Client: The target is 8-oxo-dGTP diphosphatase from Deferribacterales: MTDVAAAVIFKDNKVFLARRGAAQRLGGFWEFPGGKIEQGESGAEAIIREIKEELGINVQVGGLIGQCVHHYDTWSIRLIVYECDWISGRLVPRVHDDTAWVGADELASYSLAPADVHFVEPVRAIMLSRA

The starting antibody Fv, numbered sequentially along each chain, is: VH: EVQLQESGPSLVKPSQTLSLTCSVTGDSIDDDILSWIRKFPGNKLEYMGYIFEVSYHNYHPSLKSRISITRDTSKNQYYLQLNSVTTEDTATYYCAREGGAYWGQGTSVTVSS VL: DIVLTQSPATLSVTPGDSVSLSCRASQSVSKRLHWYQQKSHESPRLLIKYKNPPNSGIPSRFSGSGSGTDFTLSINSVETEDFGMYFCQQDRIFPYTFGGGTKLEIK

A model of the two together, with the target as the first chain:
């Protein structure tokens, strides 16, 4: 079981999605970006590190949206999802092959990784409450 | 060497259910997107949908009420079920995986009385 | 649904000619546009996938270009085995869709 932190990054009533590269595990699925929480690291620290490394931007980590355990065929994760806000930096995707800023009504049109799908409705609700 | 092979009936009557099997050899179907695509007379291709894992799926909106894609990892097979067929479902059916990197040979299905 | 419009519908050429096949999307698909070849009585074969050839079996005479809504498949010096149908396909937004195809035939 691997603990993975994921960032729901808000900007201008939209949230950020990134598409996993074809060579990565789950290649071709969209995701809320993030990464494995390393030993001695909090979820917030992992998000700040991973988002900077993968996308070149700085985010402020907010509240916990939720978590879920997802069992894939040969491996399992606990996905821990945080509300985040864009602070600064230039978006430079280093590992993802596509990116999008999506509105509340568009979110369900993206083929999200199965673990991330659990958060579509919670995230949509937050987006609508922020509007 | 990865190979996909479709099998099933070549003739189905209107209102019946079309059931097809994709048998995969040379690699496991675990943790992969498993797709069905069909080619109509006149060379029009339609991405029917896919399954990932046991129950995570996306289906073409026009088929959503009558399509089911399932799998059996112990047999290394996945399946298409299309209910209530009409003559408009006459097509060559392909199984495909890994975003179109591997395709079966295709199986021709005619829907006719 | 994203509509992919391919042109021309048919392209007649002599082996050795260089050709370009067009695919236009009804809305941006970014770089998520792929090209397939289908010869008579065969299954589609993936020629070009985003950023990389899918594997080492694709001849270097095939190349893809474009992004957003306008895409081109180029075939430098067509060979006799290249005749057949060519389809573009987008996989950015579900349902994934194919273009209507371009038939490449001998003049």
């Amino acid at each position: 079981m691997t603990d993975v932190a994921a960032a729901v990054i808000f900007k201008d009533n939209k949230v950020f999605l990134a598409r996993r590269g074809a060579a990565q595990r789950l290649g071709g699925f969209w995701e809320f970006p993030g990464g494995k929480i390393e030993q001695g690291e909090s979820g917030a620290e992992a998000i700040i590190r991973e988002i900077k490394e993968e996308l070149g931007i700085n985010v402020q980590v907010g509240g916990l949206i939720g978590q879920c355990v997802h069992h894939y065929d040969t491996w399992s994760i606990r996905l821990i999802v945080y509300e985040c806000d864009w602070i600064s930096g230039r978006l430079v995707p280093r590992v993802h092959d596509d990116t999008a800023w999506v509105g509340a009504d568009e979110l369900a049109s993206y083929s999200l990784a199965p673990a991330d799908v659990h958060f579509v409705e919670p995230v949509r609700a937050i987006m609508l409450s922020r509007a | 060497e990865v190979q996909l092979q479709e099998s099933g009936p070549s003739l189905v009557k209107p209102s019946q259910t079309l059931s097809l099997t994709c048998s995969v050899t040379g690699d496991s179907i675990d943790d992969d997107i498993l797709s069905w695509i069909r080619k109509f007379p006149g060379n029009k291709l339609e991405y029917m949908g896919y399954i990932f894992e046991v129950s995570y799926h996306n289906y073409h909106p026009s088929l959503k009420s009558r399509i089911s894609i399932t799998r059996d990892t112990s047999k290394n097979q996945y399946y298409l079920q299309l209910n209530s067929v009409t003559t408009e479902d006459t097509a060559t059916y392909y199984c495909a995986r890994e975003g179109g990197a591997y395709w079966g040979q295709g199986t021709s299905v005619t829907v006719s009385s | 649904d994203i509509v992919l419009t391919q042109s021309p519908a048919t392209l007649s050429v002599t082996p050795g000619d260089s050709v370009s096949l067009s695919c236009r999307a009804s809305q941006s698909v970014s770089k998520r546009l792929h090209w397939y070849q289908q010869k008579s009585h065969e299954s589609p074969r993936l020629l070009i996938k985003y950023k990389n050839p899918p594997n080492s079996g694709i001849p270097s005479r095939f190349s893809g270009s474009g992004s957003g809504t306008d895409f081109t498949l180029s075939i430098n010096s067509v060979e006799t085995e290249d005749f057949g149908m060519y389809f573009c396909q987008q996989d950015r937004i579900f349902p994934y869709t194919f273009g209507g195809g371009t038939k490449l035939e001998i003049k």

Consultant: All structures and changes in binding here come from computational prediction, not from laboratory measurement.

Client: What happens with VL R92K, in CDR-L3?

Consultant: It is disfavored by the calculation, so the starting design remains the running best. The arginine forms a salt bridge with target D98 and a hydrogen bond to the backbone of target T99. Lysine keeps the charge but lacks the broad guanidinium group, which may be needed to engage both. The variant has no reliable pose to confirm that.

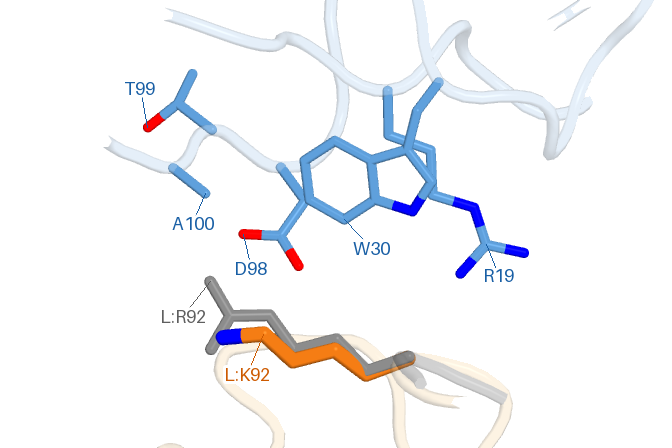
VL R92K near target W30, D98 and T99, with the old side chain gray, the new one orange and target residues blue. These views use one predicted model apiece and draw its polar contacts as dashes; only those that persist from model to model count as bonds in the text.

Client: How about VL Y50P/P54L/I93L?

Consultant: This variant is expected to enhance affinity greatly and becomes the running best. In CDR-L3, VL I93 rested on target Y110, while leucine reaches target S109 too, and neighboring VL F94 gains a backbone-to-backbone hydrogen bond with that serine. In CDR-L2, VL Y50 only grazed target D97, and neither new residue makes a lasting contact, but VL K51 now lies against target D97 and bonds to its backbone. Both loops may sit better, though no single mutation can take the credit.

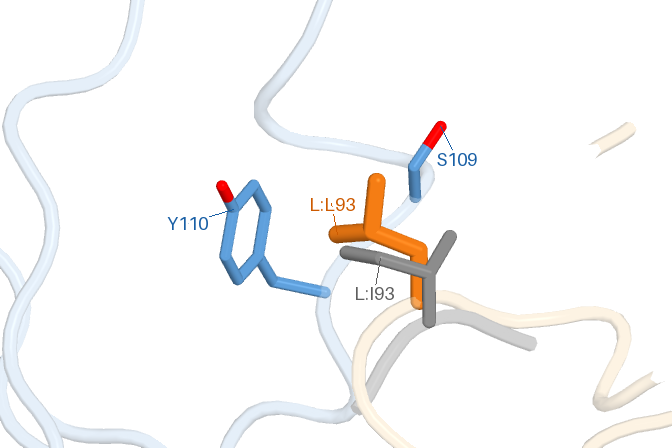
VL I93L beside target S109 and Y110.

Client: What does VH Y56F do?

Consultant: Predicted affinity is essentially unchanged, and the running best keeps tyrosine. Either ring at this CDR-H2 position covers target F29, P114 and V117. Removing the hydroxyl costs a hydrogen bond to the backbone of target L112, and VH Y50 loses its bond to target S111. The nonpolar contact seems to matter more than those bonds.

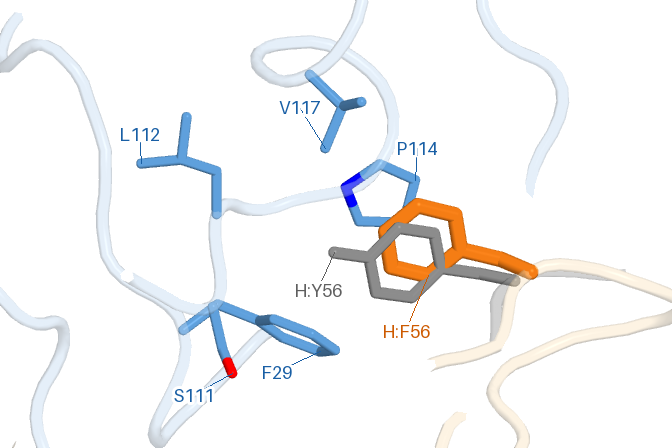
VH Y56F among target F29, S111, L112, P114 and V117.

Client: And VL D91Y?

Consultant: The calculation strongly disfavors it, and it is dropped. The CDR-L3 aspartate makes a salt bridge with target R19, which also hydrogen-bonds to its backbone. The variant cannot be placed with confidence, but a bulky neutral ring probably sacrifices the charge pairing and may crowd the site.

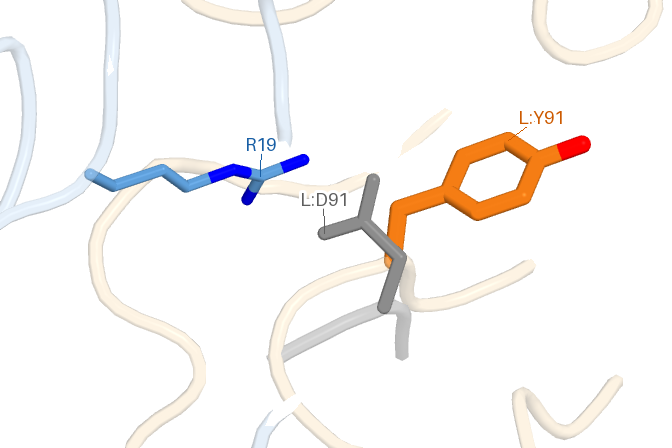
VL D91Y next to target R19.

Client: What about VH G100D, in CDR-H3?

Consultant: It is favored by the calculation and joins the running best. Neither glycine nor aspartate touches the target consistently. Elsewhere, VH E53 gains a hydrogen bond to the backbone of target D73, while VL D91 loses its backbone bond to target R19. The contacts do not clearly explain the gain, which may be indirect.

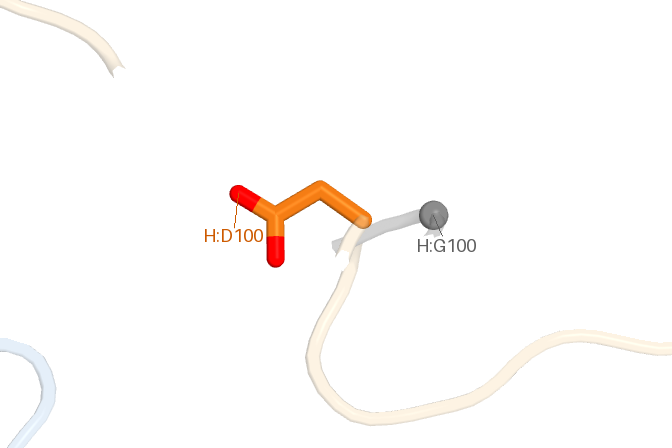
VH G100D, with no target residue close enough to be drawn.

Client: Suppose VH F52V is combined with VL R92K/F94L?

Consultant: A large reduction in affinity is expected, so none is kept. VH F52, in CDR-H2, nestles among target L26, F29, Y72 and P114, of which valine reaches only F29 and P114. VL K92 retains the salt bridge to target D98 but loses the arginine's contacts with target W30 and the T99 backbone. VL L94 adds contact with target S109 and S111. This variant alone cannot separate their effects.

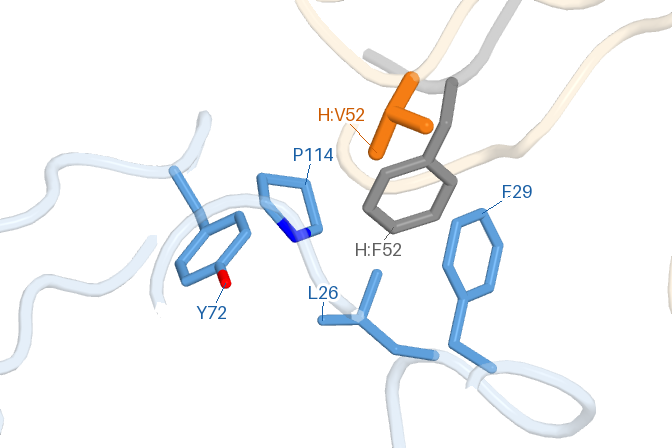
VH F52V among target L26, F29, Y72 and P114.

Client: And VH F52V by itself?

Consultant: Alone, it is strongly disfavored by the calculation, and phenylalanine stays. Valine again gives up target L26 and Y72, and adjacent VH E53 loses its hold on target Y72 and the D73 backbone. Being hydrophobic is apparently not enough: this patch seems to need a side chain large enough to span it.

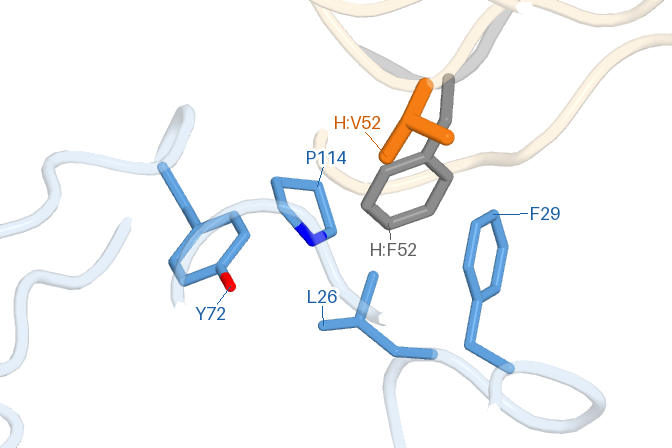
VH F52V with target L26, F29, Y72 and P114 around it.

Client: How does VL L93F fare?

Consultant: It is expected to reduce affinity, so leucine is retained. Phenylalanine still meets target Y110 but loses target S109, which the starting isoleucine also missed. Leucine's shape plausibly fits this spot better than a rigid ring does.

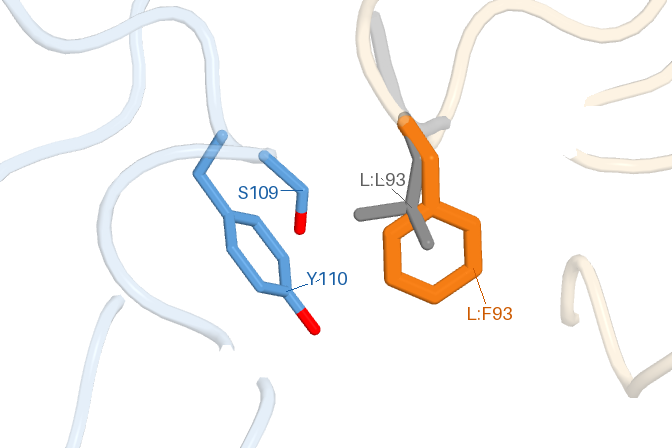
VL L93F beside target S109 and Y110.

Client: What comes of VL S30G/R32S/R92K?

Consultant: The calculation disfavors it heavily, leaving the running best as it is. In CDR-L1, VL position 30 only brushes target D98 either way. VL R32 lay along target R19 and D98 and formed a salt bridge with target D97; serine hydrogen-bonds to R19 and D98 but cannot replace the bridge. VL K92 leans on target W30 and Y110 without pairing with target D98. Losing charge pairs at this acidic patch is a likely cause.

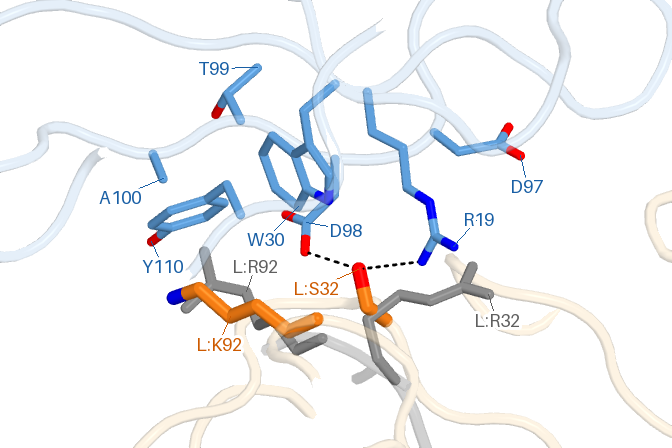
VL R32S/R92K near target R19, W30, D97, D98 and Y110.

Client: What about VH E53R/Y56G with VL R92K?

Consultant: Affinity is expected to fall sharply, and the variant is set aside. No dependable pose emerges, so only the old contacts offer clues. Glycine removes the VH Y56 ring from target F29, P114 and V117, VH E53R reverses a charge beside target Y72 and D73, and VL R92K was already disfavored alone. Their shares are unknown.

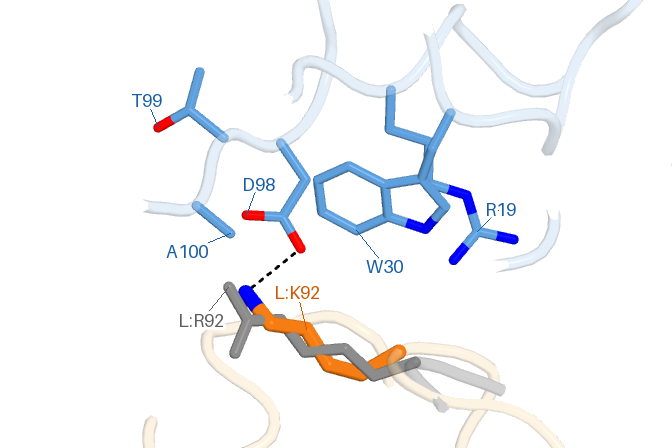
VL R92K near target R19, W30, D98 and T99.

Client: And VH I33Y/N58D with VL L93D?

Consultant: That combination is strongly disfavored by the calculation and is not carried forward. Its pose is uncertain. In the running best, VH I33 in CDR-H1 touches target F29, VH N58 skims target S111, and VL L93 sits against target S109 and Y110. Tyrosine might crowd target F29, and aspartate is probably a poor substitute for leucine's nonpolar surface, but neither idea is tested separately.

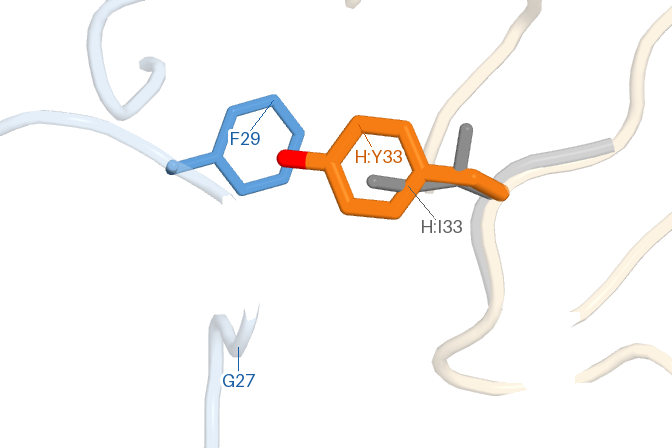
VH I33Y laid onto the earlier design's pose, near target G27 and F29.

Client: What does VL K51G change?

Consultant: The calculation is about neutral, and lysine stays in the running best. Glycine gives up the contact with target D97, including the backbone hydrogen bond. Meanwhile VL S30 gains a bond to target D98, and VL R32 stops resting on that residue. The lysine contact looks dispensable, so it probably does not account for the gain from VL Y50P/P54L/I93L.

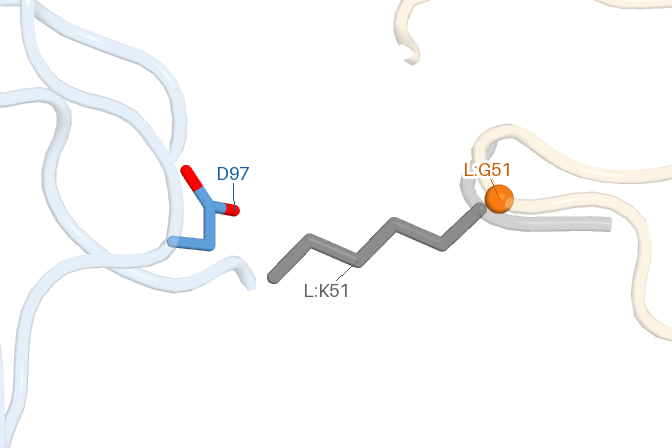
VL K51G beside target D97.

Client: How about VH E53Y?

Consultant: Reduced affinity is expected, so glutamate remains. Glutamate touches target Y72 and D73 and bonds to the D73 backbone, despite their like charges. Tyrosine exchanges the D73 contacts for contact with target H70 and P114, including a hydrogen bond to H70. That looks like a reasonable trade, so the contacts leave the result largely unexplained, though the lost backbone bond may matter.

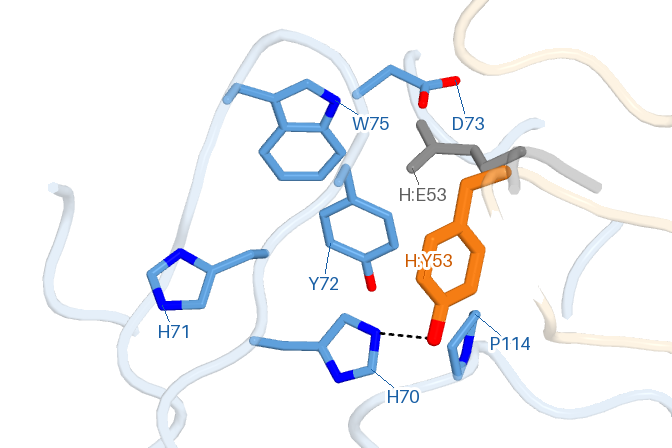
VH E53Y near target H70, Y72, D73 and P114.

Client: What happens with VH N58P and VL R32N/Y96F together?

Consultant: The calculation disfavors them by a wide margin, and the running best stands. Like serine before it, VL N32 hydrogen-bonds to target R19 and D98 but lacks the salt bridge to target D97. VL F96 loses the tyrosine's hydrogen bond to target S111, and VH P58 loses a faint contact there and may strain the backbone. The recurring loss of the bridge is suggestive, but VL R32 is not changed alone in either variant.

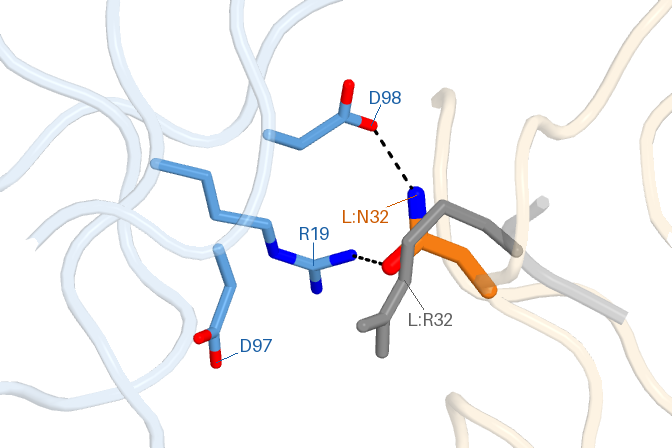
VL R32N near target R19, D97 and D98.

Client: And VL F94L on its own?

Consultant: It is expected to enhance affinity and enters the running best. The backbone hydrogen bond to target S109 persists, and leucine settles against target S109, Y110 and S111, which the ring did not. The smaller, more flexible side chain seems to follow this surface better. VL Y96 loses its bond to target S111, apparently at a tolerable cost. In the earlier combination, VH F52V and perhaps VL R92K probably masked the benefit.

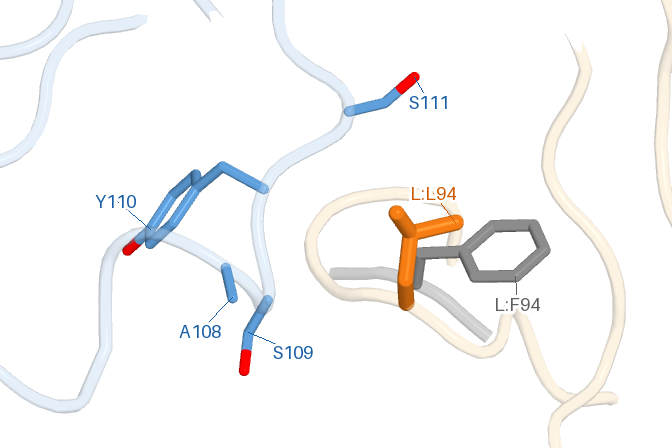
VL F94L alongside target A108, S109, Y110 and S111.

Client: Which design is best overall?

Consultant: The one carrying VH G100D and VL Y50P/P54L/I93L/F94L. It has a confidently predicted interface and is expected to bind far more strongly than the start. Its sequence is: VH: EVQLQESGPSLVKPSQTLSLTCSVTGDSIDDDILSWIRKFPGNKLEYMGYIFEVSYHNYHPSLKSRISITRDTSKNQYYLQLNSVTTEDTATYYCAREGDAYWGQGTSVTVSS VL: DIVLTQSPATLSVTPGDSVSLSCRASQSVSKRLHWYQQKSHESPRLLIKPKNPLNSGIPSRFSGSGSGTDFTLSINSVETEDFGMYFCQQDRLLPYTFGGGTKLEIK

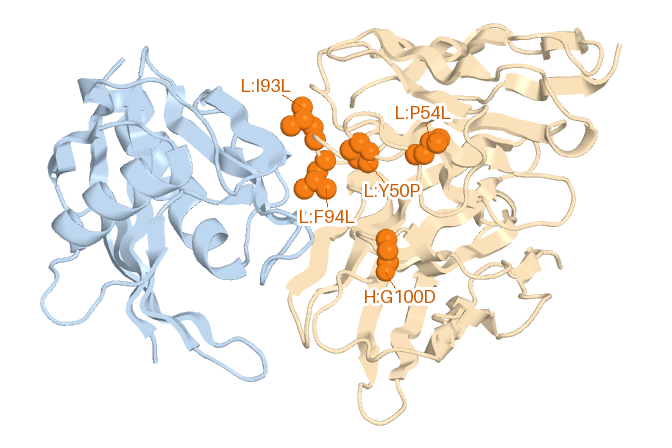
The whole final complex, with the target pale blue, the binder pale orange and side chains that differ from the start as orange spheres.

Client: So what does this target want from a binder?

Consultant: The predictions favor aromatic rings over the nonpolar patch around target F29 and P114: phenylalanine at VH 52 and tyrosine or phenylalanine at VH 56, flanked by VH I33 and Y50. At the charged patch, they favor VL D91 opposite target R19, VL R92 opposite target D98 and, less certainly, VL R32 opposite target D97. Along target S109 to S111, they prefer leucine to phenylalanine at VL 93 and 94. They also prefer glutamate to tyrosine at VH 53 and aspartate to glycine at VH 100, for less evident reasons.

The VH Y56 hydroxyl and the VL K51 side chain appear optional. The predictions argue against shrinking VH F52, replacing the VL D91 charge with a ring, or treating lysine as equivalent to arginine at VL 92.